# Mutating a nanobody against a NifB/NifX family protein

The target is a NifB/NifX family molybdenum-iron cluster-binding protein from an unclassified Sulfuricurvum.

Target sequence: MLIAFASSDGVTVNQHFGWSKSFELYRITEDNAEFIKTLDSSQDAIEDEHEKLAYKISTVKEADIMYCSQIGPTASKMVLASKIYPMRSGENDRIDETIVKLQELLLGNPPPWLQRIVHTTKDKEIKCL

Starting nanobody, numbered sequentially rather than by an antibody scheme: QVQLVETGGGLVQPGGSLRLSCTASGFTIDDYLMYWVRQAPGKGLEWLSEIAPLIDETSYADSVKGRFTISRDNAKNTLYLQMNSLQPDDTAVYFCAKSAQPYFTLDVRMDYWGQGTQVTVSS

Predicted complex (target, then binder):
């Protein structure tokens, strides 16, 4: 599955979804994690808040999960409507530690919403099995 | 103060139906992953169903899929479980629960649940 992390430093999930200038895109499986690319979300000429959110969503559209430090309910509903799950990190959560926790959950007893993401993943490498 | 109060349990014959209600106070149910769980006599807790925060996405355990329906009324801050085609092995105390954190997180703990409501399915 594909995860976009809202990060300014490539190490921590430290950005609010609506203000993030970049997202780190990873491919995650139960036993592997691969950095794919940095998604550029730095355009700030948009004044309308709804259009600004639509722009942010378009930059992460290939992700199954968008991980950020903060997101409001309106933005969350818009992200969910694009078939992306908005997940919130704890304060100071590291990307590498977050990936390990997710992999442990996938290998153990994942909750139904996470199982659904795996079965409906946008990641063609997994879904083509 | 967070509080969850389950109501609507009772005695019903096999094949019957009940609708459980869970009224929440101290938080907004639309912001949290909300659950129904049950505990049969002498057994551990069994997860039955959940409804996602913010949208009407739902999930069910195989044991109740097609028979039970989770829903919510945000105006009343109330969660529902419609139970159809009840069987004797559905006899349990039923609890609603909330996730520890709002929205979606890797923290999958339930942090509050009510006192429960008894459902008894018997001839």

Every structure and change in binding described here comes from computational prediction, with nothing measured in the lab.

## S99->G

S99, in the binder's CDR3, has no stable contact with the target. The predicted effect of S99->G on binding is essentially nil, so the starting design remains the parent, the design on which the next variant is built. Glycine makes no contact either. Binder V108 picks up target L105, apparently with little benefit.

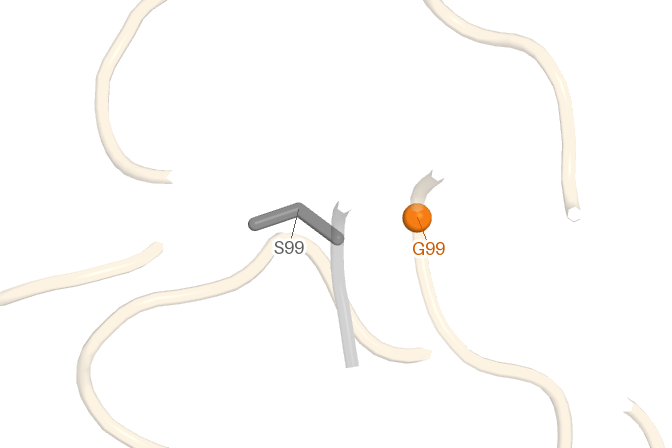
S99->G, with the old side chain in gray and the new in orange; target residues, blue in these close-ups, are too distant to appear here. Here and below, any dashes link polar atoms that lie close in one sampled model; some don't hold up in repeat predictions, and the text doesn't count them.

## R109->P

R109 is another CDR3 residue that does not engage the target. The R109->P variant is predicted to bind far less strongly and is dropped. The model cannot place it on the target with confidence, so there are no contacts to interpret. Proline restricts the backbone and removes an amide hydrogen, which may disrupt the shape of the loop.

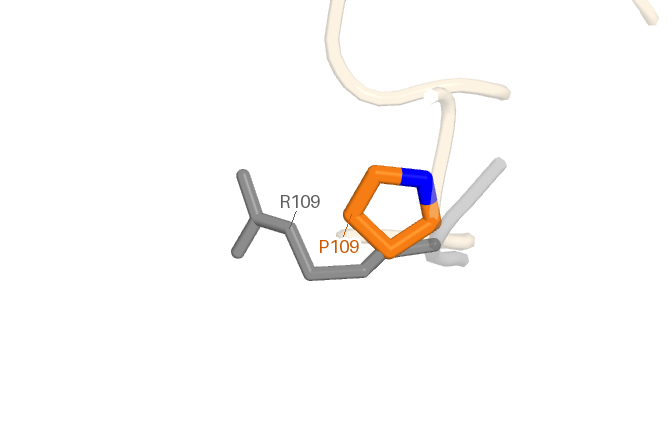
R109->P, with no target residue near enough to show.

## Q101->E

This mutation puts a negative charge at CDR3 position 101, where glutamine has no lasting target contact. If tested, Q101->E is expected to come out about level with the parent, which stays in place. The glutamate also finds no partner. Elsewhere, binder L33 gains contact with target P112, while binder F104 loses its backbone hydrogen bond to target R88, changes that may offset each other.

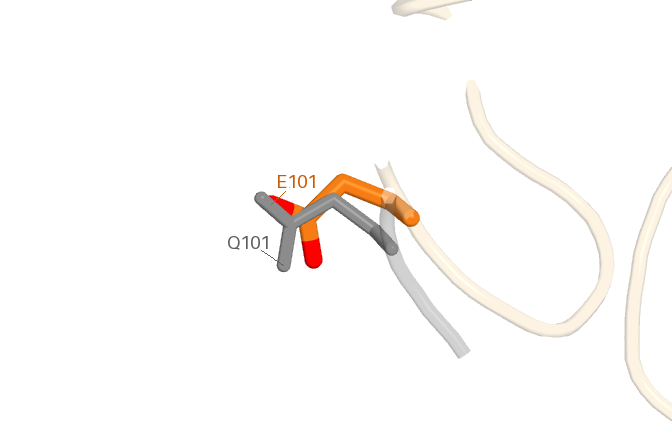
Q101->E, with no target residue in range.

## P102->I

P102 in CDR3 only grazes target R88. There is reason to expect that P102->I makes binding weaker, and it is not kept. No reliable placement emerges for this variant. Since the proline offers so little direct contact, its value may lie in holding the loop in shape.

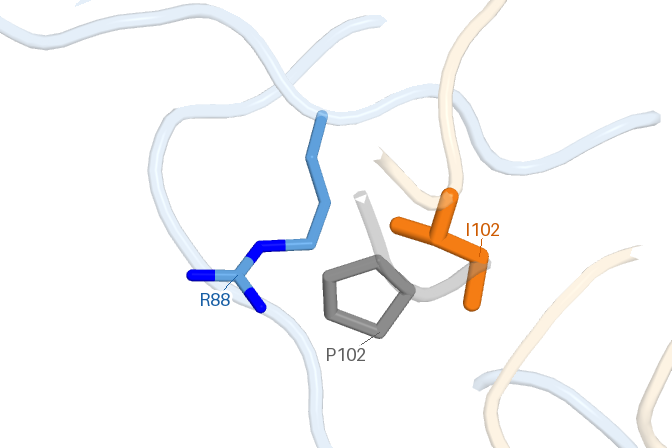
P102->I beside target R88, with the variant overlaid on the parent's pose.

## I55->E

I55 in CDR2 rests against target L80. By the model's reckoning, the I55->E variant is a stronger binder than the parent, and it takes over that role.

Glutamate keeps the L80 contact, presumably through its methylene groups. Binder L33 now meets target W113, and binder Y103 reaches target I71 and S76. Against that, binder E57 loses its salt bridge to target R116, and binder F104 its backbone hydrogen bond to target R88. The gain may come from this resettling of the interface, as the new charge has no evident partner.

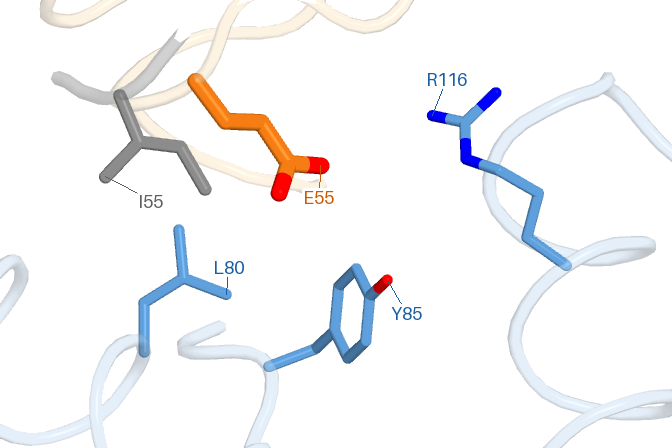
I55->E with target L80, Y85 and R116.

## V108->P

In the new parent, CDR3 residue V108 lies against target L105. With V108->P, the binder is predicted to engage the target less readily, so valine stays.

Proline holds no stable contact, and binder L33 parts from target W113. A new salt bridge from binder E55 to target R116 and contact between binder L106 and target W113 apparently fail to compensate. The likely costs are lost hydrophobic packing and a constrained backbone.

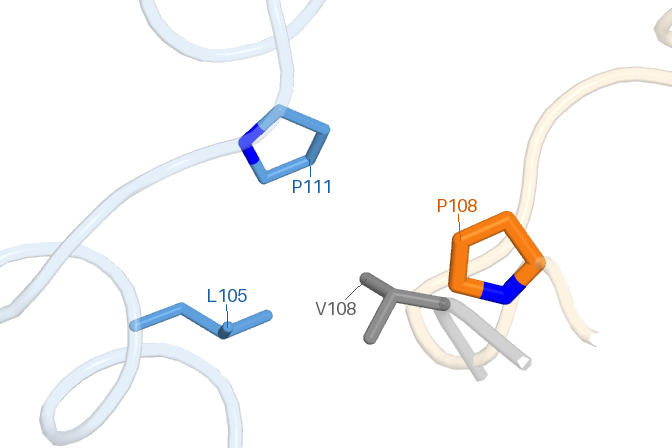
V108->P with target L105 and P111.

## D31->N

D31 in CDR1 makes glancing contact with target P73. The computed verdict on D31->N is unfavorable, and the parent is retained.

Asparagine, similar in size but neutral, has no steady partner. Binder V108 gains target P111, but binder S59 loses target P112 and binder Y103 loses target I71. Removing the charge may shift how the nanobody sits, though the local contacts do not explain the result.

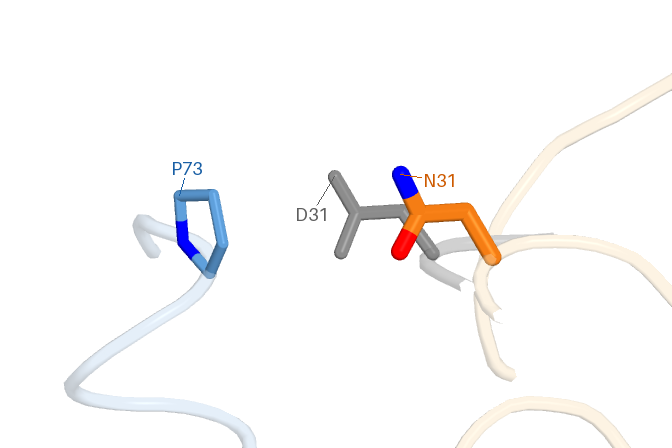
D31->N near target P73.

## L106->S

L106 in CDR3 nestles among target M87, L102 and L105. The L106->S variant probably binds less strongly, going by the prediction, and is discarded.

Serine only brushes target Y67, M87 and L105. A small polar side chain seems a poor substitute for leucine on this hydrophobic patch, even though binder E55 gains a salt bridge to target R116.

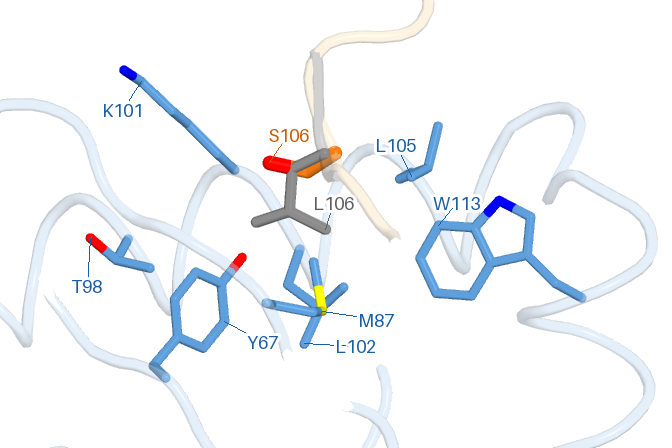
L106->S amid target residues including Y67, M87, L102 and L105.

## L33->F

L33 in CDR1 sits against target W113. If L33->F is tested, the prediction is that it comes out ahead of the parent. It is carried forward alongside E55.

Phenylalanine keeps the W113 contact, and its broader aromatic surface plausibly fits the indole better. Binder F104 regains its backbone hydrogen bond to target R88, and binder V108 meets target P111. Binder Y103 gives up its packing with target I71, S76 and R88, so those particular contacts appear dispensable.

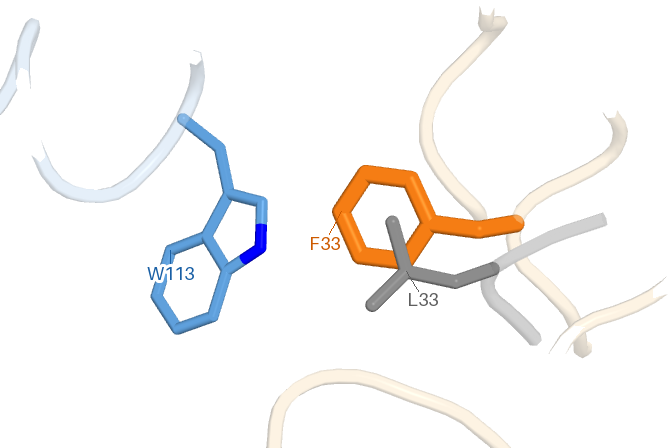
L33->F next to target W113.

## E55->I, T58->W and S59->W

These CDR2 mutations restore the original isoleucine at 55 and add adjacent tryptophans. In the parent, E55 contacts target L80, T58 skims target R116, and S59 lies against target P112 while hydrogen bonding to R116. There is reason to expect that the combination makes binding stronger, and it becomes the parent.

I55 still covers L80, W58 forms a backbone hydrogen bond to R116, and W59 spreads across target P112, W113 and R116. Binder E57 also gains a hydrogen bond to target Y85. The broad reach of W59 is an appealing explanation, but no mutation is isolated here, so the credit belongs to the set.

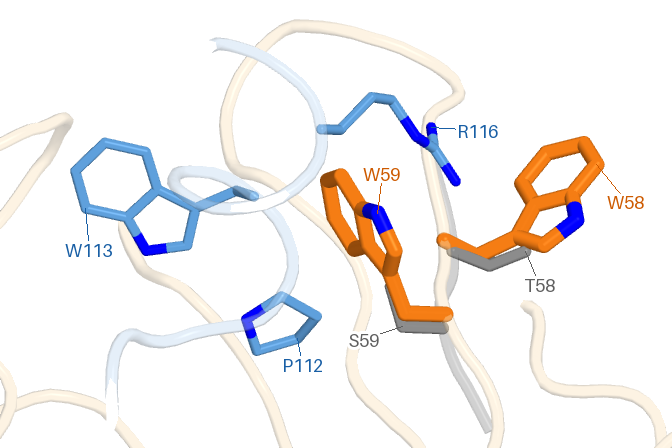
T58->W and S59->W with target P112, W113 and R116.

## E57->W

E57 in CDR2 hydrogen bonds to target Y85 and forms a salt bridge with target R116. The model rates the E57->W variant a weaker binder than the parent, so glutamate is kept.

Tryptophan lies against target Y85, W113, R116 and I117, but makes neither polar interaction. Binder F104 loses target L80 and Y85, and binder W47 loses target P112, while binder Y103 gains target P73 and R88. The bulky ring probably sacrifices well-matched polar pairing and unsettles the packing nearby.

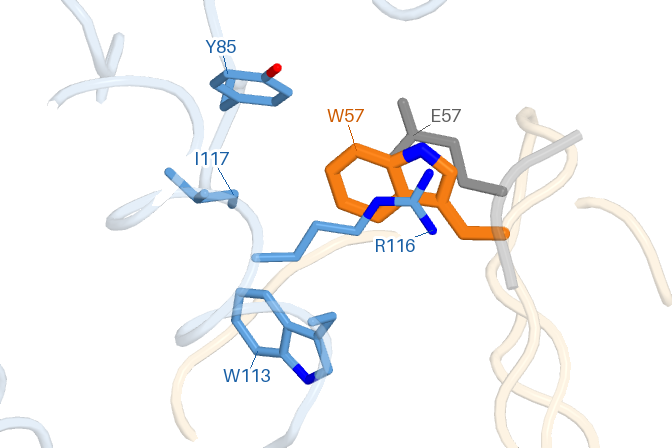
E57->W with target Y85, W113, R116 and I117.

## F33->S, I55->L and P102->Q

This variant alters each CDR. Beforehand, F33 contacts target W113, I55 contacts target L80, and P102 just reaches target R88. With these mutations, the binder is predicted to bind much less readily, and none is carried forward.

L55 and Q102 keep roughly the contacts of their predecessors, but S33 loses W113. Binder W59 also comes away from that tryptophan, while binder E50 gains a salt bridge to target R116. Uncovering W113 is a plausible cause, though the effects of the three mutations cannot be separated.

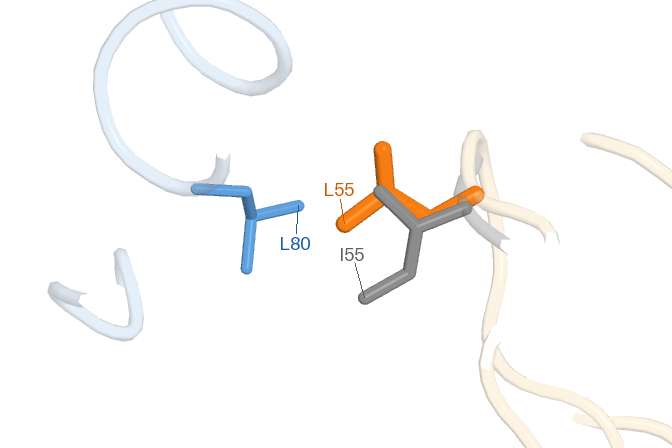
I55->L beside target L80.

## T105->F

T105 in CDR3 lightly contacts target M87, R88 and W113. The predicted effect of T105->F is strongly unfavorable, and the parent stands.

Phenylalanine settles against R88, and no contacts change elsewhere, so the contacts do not account for so large a drop. One possibility is that a compact, beta-branched residue is better at supporting the loop between binder F104 and L106.

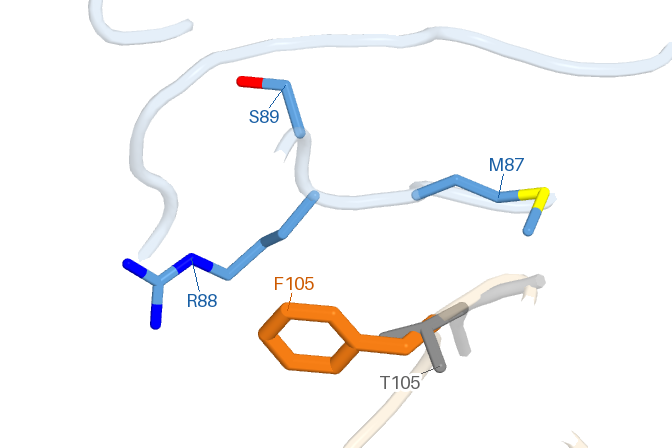
T105->F with target M87, R88 and S89.

## F104->D

F104 in CDR3 is surrounded by target L80, Y85, P86, M87 and W113, and its backbone hydrogen bonds to that of target R88. The F104->D variant is expected to bind far less strongly and is rejected.

The model finds no dependable binding arrangement, so the new contacts are unknown. Aspartate would probably leave this largely nonpolar pocket underfilled, and burying its charge there would be costly.

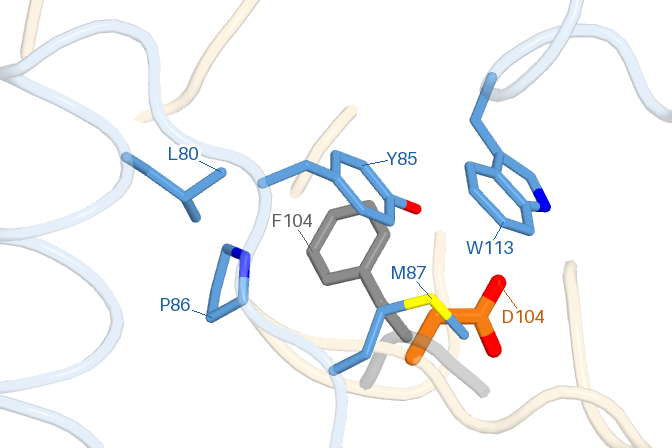
F104->D with target L80, Y85, P86, M87 and W113.

## M110->L

M110, toward the end of CDR3, has no persistent target contact. In a test, M110->L should come out ahead of the parent, according to the model, and the variant becomes the new parent.

Leucine does not engage the target either. However, binder E50 now lies against target W113 and hydrogen bonds to its backbone, while binder W47 loses target P112 and binder W59 loses W113. The benefit looks indirect, perhaps arising from altered packing within the nanobody.

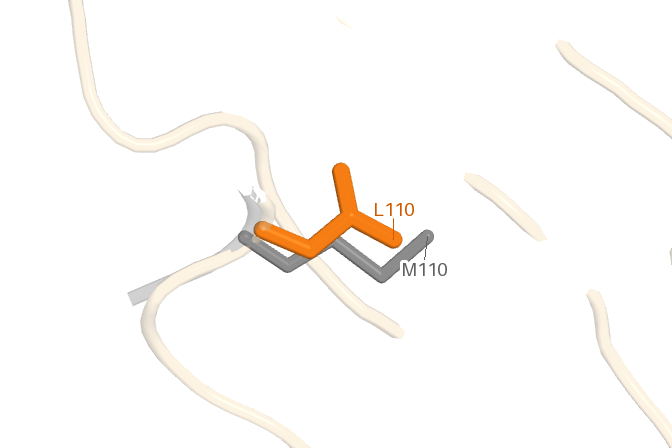
M110->L, with no target residue close enough to appear.

## Y35->F

Y35 in CDR1 has only marginal contact with target P111 and W113, and this mutation removes its hydroxyl. There is reason to expect that Y35->F makes binding much weaker, so tyrosine stays.

F35 has no stable target contact, and binder E50 loses both its packing and its hydrogen bond with W113. Binder W47 regains target P112, and binder W59 meets target W113 and R116, without rescuing the variant. The hydroxyl may help position E50, although that link is an inference.

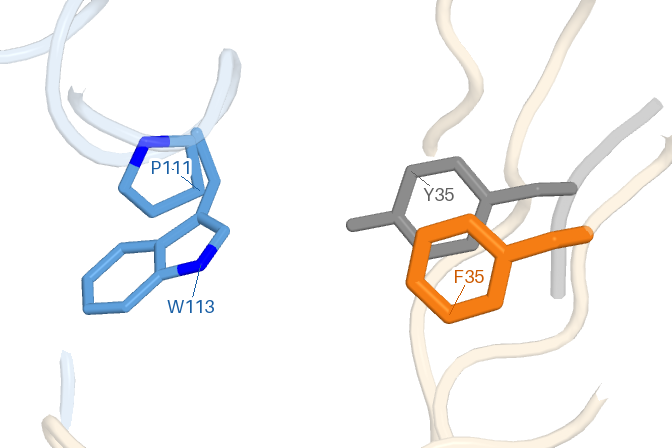
Y35->F near target P111 and W113.

## Y103->V

In this parent, CDR3 residue Y103 merely skirts target P73. By the model's reckoning, the Y103->V variant is a far weaker binder, and it is set aside.

Valine contacts target R88 and nothing else changes, which leaves the loss unexplained by contacts. A beta-branched residue here might distort the backbone next to binder F104.

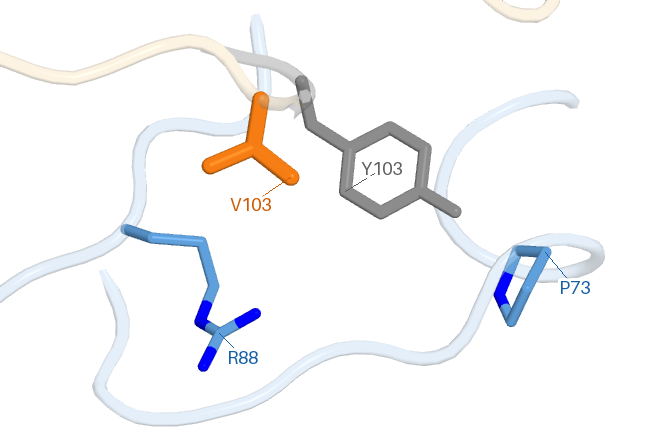
Y103->V with target P73 and R88.

## F33->G

F33 in CDR1 rests on target W113, and glycine removes its side chain entirely. With F33->G, the modelled binder takes to the target far less readily, so the parent is kept.

G33 makes no lasting contact, and binder E50 also loses its packing and hydrogen bond with W113, although binder W47 regains target P112. Together with the gain from leucine to phenylalanine and the loss in the serine-containing variant, this suggests that position 33 needs a large hydrophobic side chain.

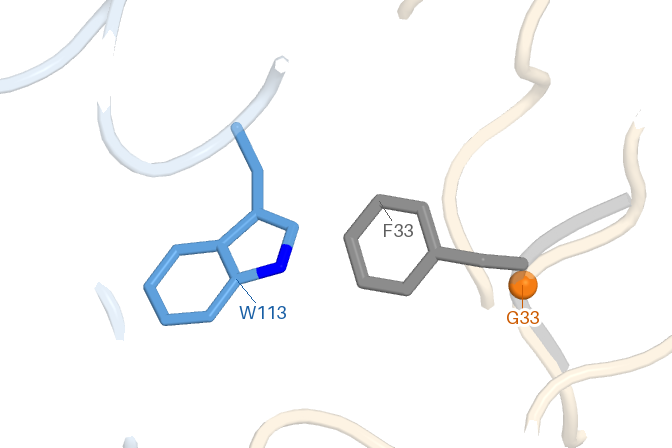
F33->G beside target W113.

## The resulting design and what the target favors

The best design carries L33->F, T58->W, S59->W and M110->L, with position 55 back at isoleucine. It is predicted to bind far better than the starting nanobody, and its interface is modelled with confidence.

Final sequence: QVQLVETGGGLVQPGGSLRLSCTASGFTIDDYFMYWVRQAPGKGLEWLSEIAPLIDEWWYADSVKGRFTISRDNAKNTLYLQMNSLQPDDTAVYFCAKSAQPYFTLDVRLDYWGQGTQVTVSS

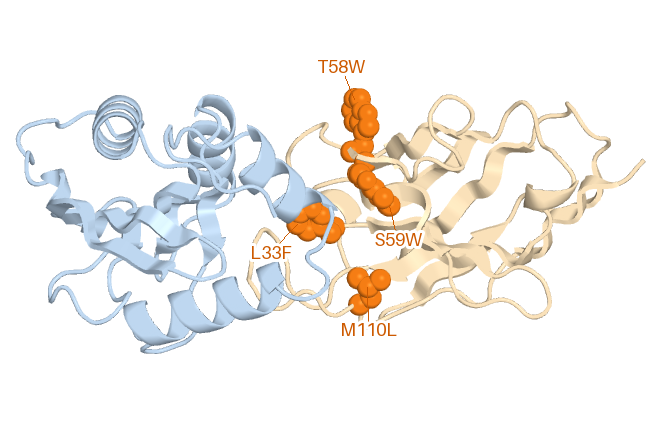
The final complex, with the target in pale blue, the binder in pale orange and side chains that differ from the start as orange spheres.

The predictions favor a hydrophobic core supplied by CDR3. Binder F104 places an aromatic ring among target L80, Y85, M87 and W113 while pairing its backbone with target R88. Aliphatic side chains suit the neighboring patch, where binder L106 meets target Y67, M87, K101 and L102, and binder V108 meets target L105 and P111.

They also favor good coverage of target P112 and W113, provided here by the binder's aromatic F33 and W59 and by E50, which hydrogen bonds to the W113 backbone. The tryptophans at binder positions 58 and 59 are supported only as part of a combined change. Binder L54 and I55 cover target L80, though 55 also accepts glutamate. At binder position 57, glutamate pairing with target Y85 and R116 is preferred over a large ring.

Finally, the predictions argue against small or polar replacements at binder positions 33, 104 and 106, proline at 108 or 109, and a bulky ring at 105. Little direct contact does not make a position free to change: the model prefers leucine to methionine at 110, and favors keeping the binder's D31, Y35, P102 and Y103 over the replacements tried.